Designing a minibinder against a bacterial PatA-like domain

Our target was a bacterial PatA-like N-terminal domain-containing protein.

Target sequence: MGEVLNLGRVQFGDVVARALKERWTGVLTIESPEHTFTEYVEFKGGSIAGFSSAERKMLLGEILTAGGHISHDDLNNAIRQQKEKGGRIGDILVEMGLITRQRLEEVLALHQMSVLAQCLSAKDSELVFEPDVTLDSKH

Starting binder: SDDKFKKLPSFVEYLYQLIIFLAKEQGKASDDETLEKIKKFLDKLDEYEDFFKNFESFNDEEKKEAVKMIKQFKKVLEDKYEKVKKEIAKRKKK

Modelled complex:
Amino acid sequence: MGEVLNLGRVQFGDVVARALKERWTGVLTIESPEHTFTEYVEFKGGSIAGFSSAERKMLLGEILTAGGHISHDDLNNAIRQQKEKGGRIGDILVEMGLITRQRLEEVLALHQMSVLAQCLSAKDSELVFEPDVTLDSKH
Amino acid sequence: SDDKFKKLPSFVEYLYQLIIFLAKEQGKASDDETLEKIKKFLDKLDEYEDFFKNFESFNDEEKKEAVKMIKQFKKVLEDKYEKVKKEIAKRKKK
């Protein structure tokens, strides 16, 4: 069981360099000074394994509705189904026939680009590393 | 259509390589080789900018957003390029 590392206000690039060198496995949290965003970066053996935001399912729903891919009613129905039976909201939306698997992957890739752009542009963010956790555990 | 879809995973992996490059350049003396590497990344980002402008699976808003984010990545590299260029010029004036 690893110790949580409070890295303070350091550059994202410096943290990635340390993660590569020390072969981190876990989740890095990047929190803006006024909590206007919180981003998560998962490392696995020193490689970047994924990205997420603090309200993962809410953020996906916002991307899909704001982009016109699904309606708010469709999203609400999918959330109710998720609460009843579990599973990932994206998988439920595909099962309901509201989007294709390919379309979901395209939207998620665009989101990953957005998260990376924000991480590279972030200033004065607080960074904390939690070893041996995954993005799913941050639910 | 399928070949265009396959480029999205390659671009995300390319972004990881960009982040790794920027991380490895922290704290070391920069040189003309650093400038050349930055130029290679910028050239590749130009290729991806053209790809996203014409990516049929994205609607107009998604194309604009992708291009906007690529320009943000380019801005980071352009700023680094200018810093490295000035650093090299200062060393040559010693």

Nobody measured binding here; every structure and outcome came from computational prediction.

The first mutant, N59T+M69Y+F73M, was predicted to improve binding. On the binder's third helix, Y69 kept methionine's contacts with target L110, M113 and S114 and also reached A117, while M73 traded L116 and L120 for M113. Loop residue 59 still only grazed the target. The tyrosine ring may have covered this largely nonpolar helix better. This became the parent sequence.

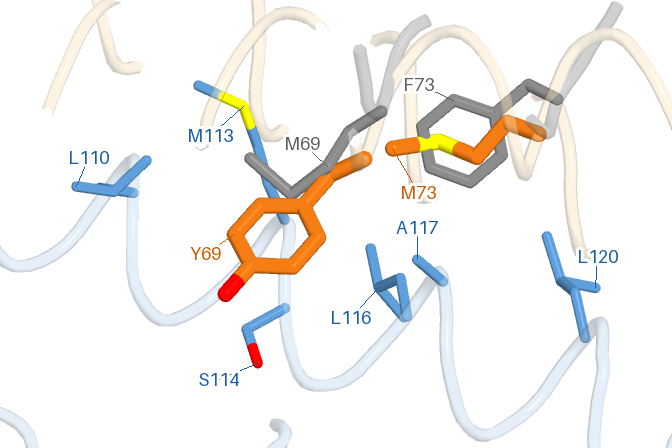
M69Y and F73M near target L110, M113 and A117, with old side chains gray, new ones orange and target residues blue. Dashes in these pictures mark polar contacts in a single prediction; the text follows the consensus of the predictions, so the two can differ.

The model said F5R+I19A+I20T strengthened the interface. On the first helix, R5 gained a hydrogen bond to target Q102. A19 gave up most of isoleucine's hydrophobic contacts, but binder Y16 now bonded to the backbone of target A49. Perhaps smaller side chains let the helix settle better. These changes were carried forward.

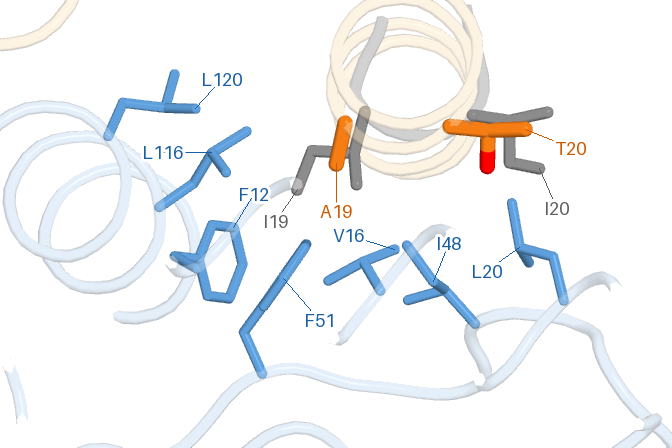
I19A and I20T near target V16, L20, I48 and F51.

For V12A+S57T+F58I+E62K, the predicted effect was strongly unfavorable. Binder E62 had formed a salt bridge with target R103, and lysine put a like charge in its place. Loop residues 57 and 58 also lost target E106, and A12 loosened against target A109.

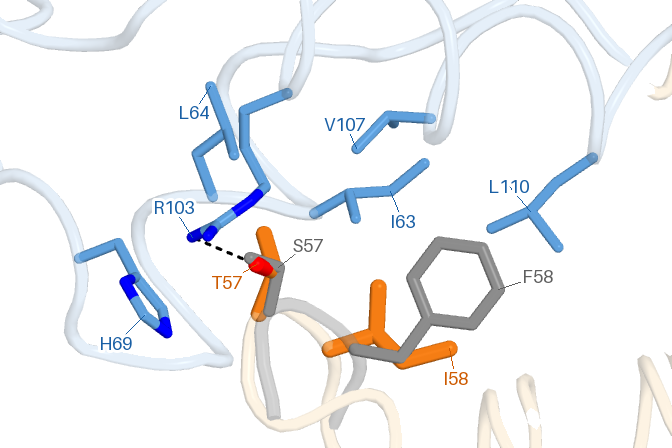
S57T and F58I near target H69, R103 and L110, with the old binder laid onto the new pose.

With E65K+A66P+M73Q, the modelled binder held the target far less firmly, and it could not be placed reliably. Binder A66 and M73 had touched target M113 and L116. Proline can disrupt a helix and glutamine suits a greasy surface poorly, so either was a plausible culprit.

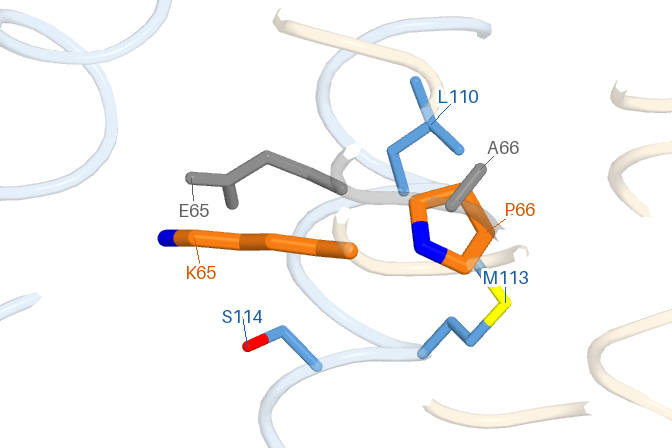
A66P and E65K near target L110, M113 and S114.

Y16I+A19L+F55M had essentially no effect on predicted binding. I16 lost tyrosine's hydrogen bonds to target A49 and Q112, while L19 filled in against target F12, V16, I48, F51 and L116. Loss and gain may have cancelled, and the parent sequence stayed.

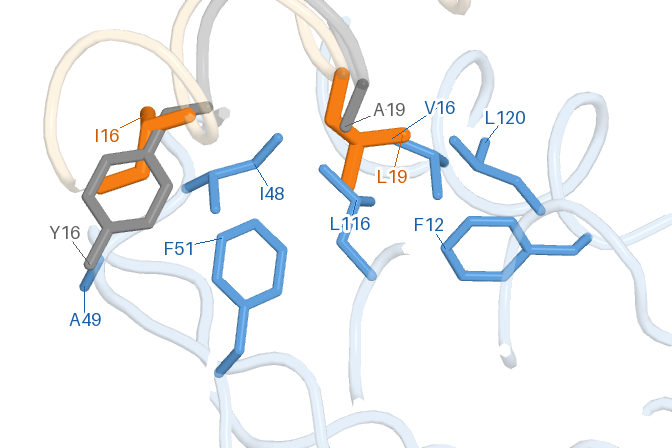
Y16I and A19L near target V16, I48, A49 and F51.

According to the model, Q26S+E65V+Q72E greatly weakened the interface. S26 exchanged contact with target G13 for a hydrogen bond to D14. On the third helix, V65 lost a faint touch on target L110, and E72 drew away from target A117. These modest shifts did not readily explain such a drop.

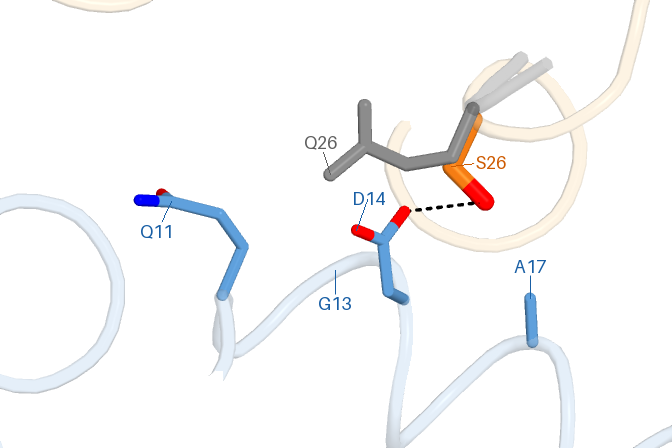
Q26S near target G13 and D14.

The computed verdict on A23W+T59Y+E62D+Y69L was strongly unfavorable. Binder A23 had rested against target V16 and A17, and tryptophan reached well beyond, to F12, F51 and L120. D62 kept the salt bridge, but L69 lost target L110 and A117. The bulky indole may have strained the fit, or the tyrosine may have been missed.

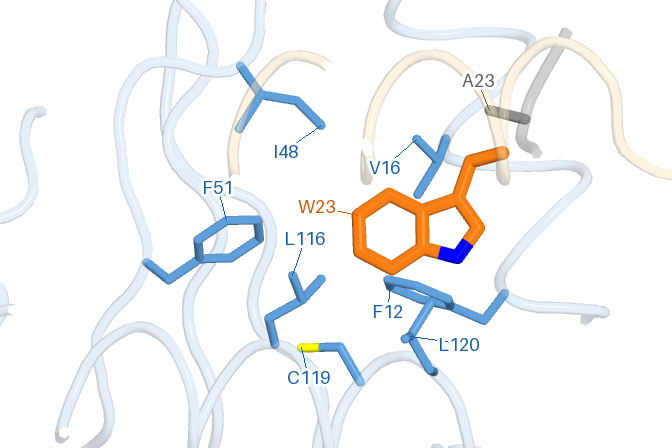
A23W near target F12, V16, F51 and L120.

With Y16K+K24E+F58M+E61Y, the binder was predicted to hold the target more firmly. Y61 reached target I63 and A66, where glutamate had made no lasting contact. K16 lost target F51 and Q112 but kept the backbone bond to A49, while residues 24 and 58 kept their partners. The new hydrophobic contact was a plausible source of the gain, though it was never isolated. This became the parent sequence.

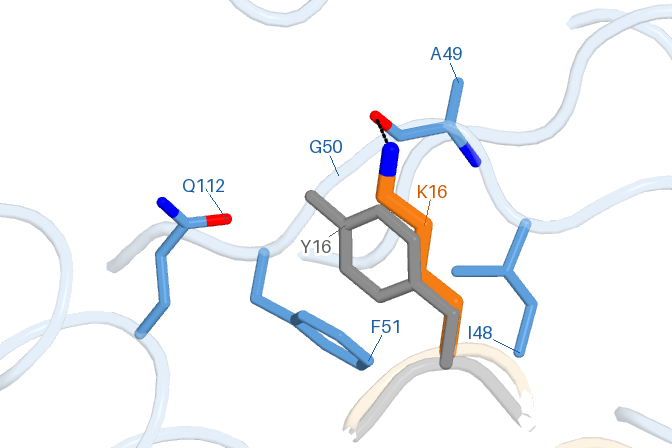
Y16K near target I48, A49, F51 and Q112.

F11L+E62M+V76S weakened predicted binding. L11 still met target M113, and residue 76 remained marginal. M62 lay against target H69, E106 and L110 but could not pair with R103, and binder S57 lost its hydrogen bond to target E106. Nonpolar contact apparently did not replace those polar links.

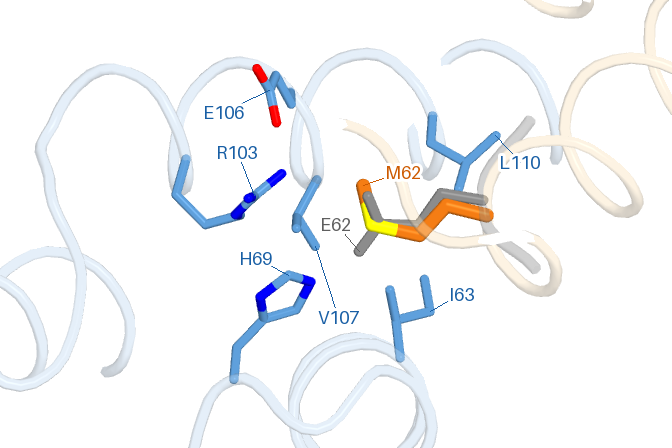
E62M near target H69, R103, E106 and L110.

The model had R5H+A19F+A23S+Q72M weakening the interface severely. H5 let go of target Q102, and S23 of target A17. F19 reached deep among target F12, V41, F51 and L120, yet binder L15 and K16 each lost a contact. The ring may have wedged the first helix out of position.

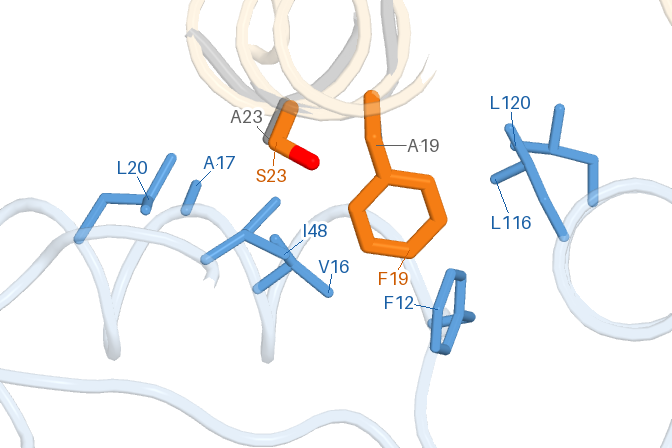
A19F and A23S near target F12, V16, A17 and L120.

For A23G+Q26M+E65L, the prediction was neutral. G23 only brushed target V16 and A17, while M26 reached A17 at the cost of a hydrogen bond to target D14. L65 shifted from target L110 to I63. These looked like even trades, and none was kept.

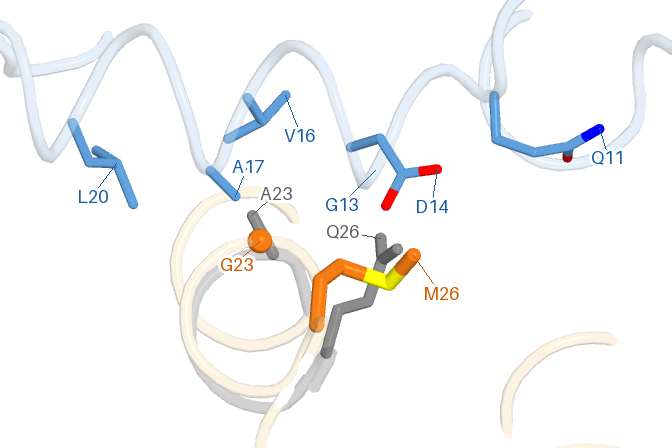
Q26M and A23G near target G13, D14, V16 and A17.

With K4D+G27L+E65L, the modelled binder held the target about as firmly. Residue 4 stayed off the interface, L27 skimmed target A17, and L65 again met target I63. Binder R5 gained a salt bridge to target E106, but with no net benefit the parent sequence stood.

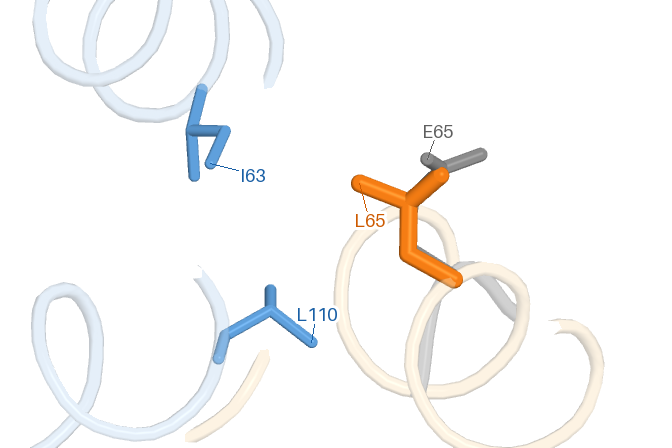
E65L near target I63 and L110.

T20V+S57N+E65L left predicted binding essentially unchanged. Valine touched target L20 as the similarly shaped threonine had, and N57 preserved serine's hydrogen bond to target E106. Both changes conserved the existing interaction, and the parent sequence remained.

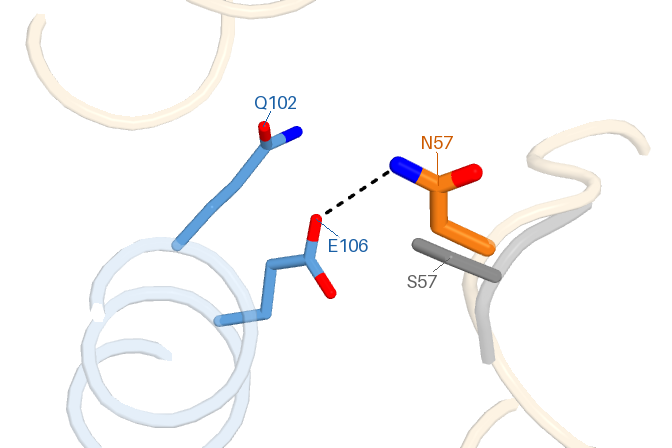
S57N near target Q102 and E106.

The model said L8V+A19S+E62N weakened the interface drastically, leaving no trustworthy binding arrangement. The changes shortened a side chain touching target E106, put a hydroxyl beside target L116 and removed the charge facing target R103. Any of these could have contributed.

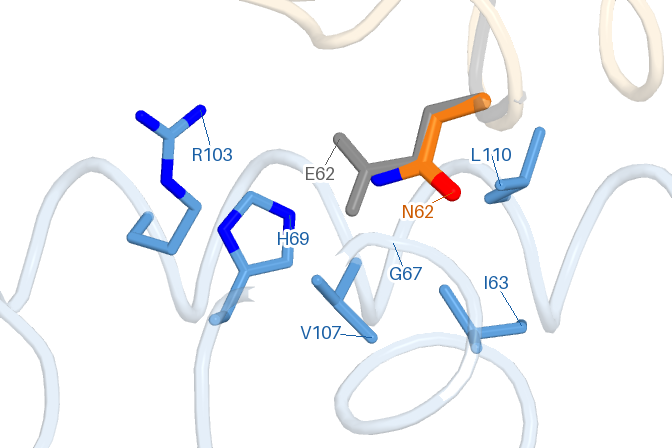
E62N near target H69, R103 and L110.

The computed call on R5L+A23D+Y61Q+M73I was strongly unfavorable, and the binder's placement was too uncertain to read contacts. All the replaced residues had touched the target. Aspartate looked especially awkward facing nonpolar target V16 and A17, and glutamine removed the ring from target I63 and A66.

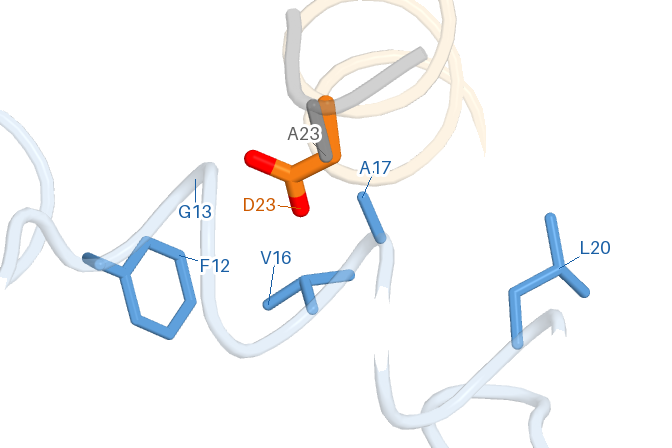
A23D near target V16, A17 and L20.

With F11Y+K16I+T59S+E62M, the binder was predicted to hold the target far less firmly. Y11 kept target M113, and S59 gained a hydrogen bond to target H69. However, I16 lost the bond to target A49, and M62 again gave up the salt bridge while binder S57 released target E106. Those combined polar losses may explain the fall.

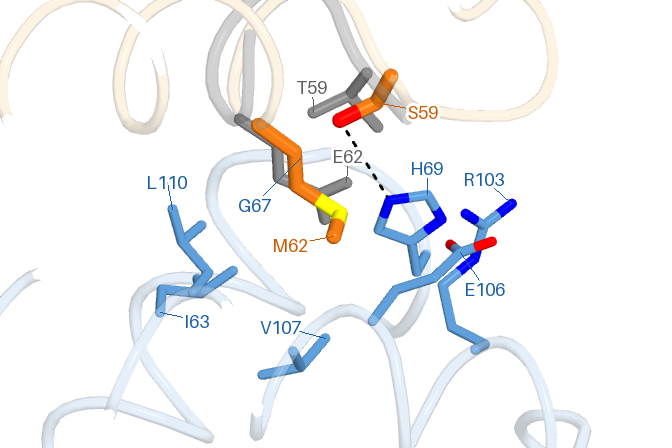
E62M and T59S near target G67, H69, R103 and E106.

R5F+L15M+E65K weakened predicted binding. F5 and M15 kept their predecessors' partners, but K65 left target L110, and binder A19 and M73 lost target L116 and A117, respectively. Methionine may have fitted less snugly than leucine, though the contacts did not settle the cause.

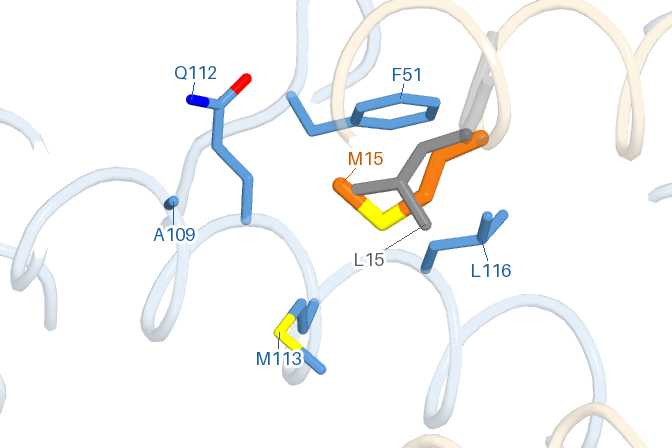
L15M near target Q112, M113 and L116.

The best design therefore combined N59T+M69Y+F73M, F5R+I19A+I20T and Y16K+K24E+F58M+E61Y. It was predicted to bind far better than the starting binder, with a confidently modelled interface.

Final binder: SDDKRKKLPSFVEYLKQLATFLAEEQGKASDDETLEKIKKFLDKLDEYEDFFKNFESMTDYEKKEAVKYIKQMKKVLEDKYEKVKKEIAKRKKK

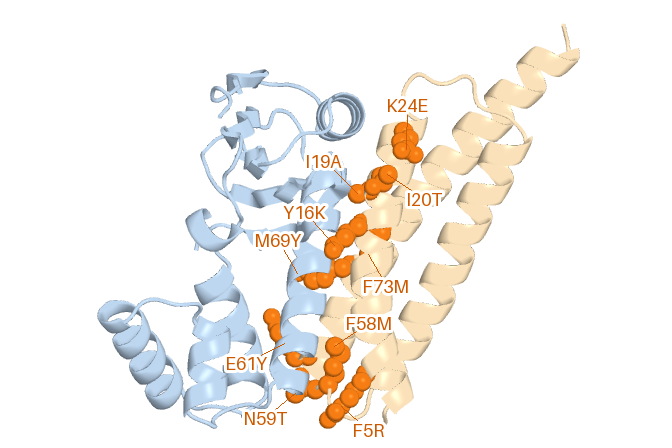
The whole final complex, with the target pale blue, the binder pale orange and side chains that differ from the start as orange spheres.

So what did this target want? Because changes always came in groups, each preference remained an inference. The predictions favored hydrophobic cover over target L110, M113, L116 and A117, supplied by binder F11, L15, Y69 and M73, with an aromatic at binder 61 against target I63 and A66. Around that core, they favored glutamate at 62 facing target R103, a hydrogen-bond donor at 57 for target E106, arginine at 5 beside target Q102, and a side chain at 16 that could bond to the backbone of target A49.

They also favored small residues at binder 19 and 23, although leucine at 19, glycine at 23 and leucine at 65 each appeared in neutral mutants. The features to avoid, on these predictions, were aromatic bulk or polar groups at 19 and 23, proline in the third helix, lysine at 65 and loss of the negative charge at 62.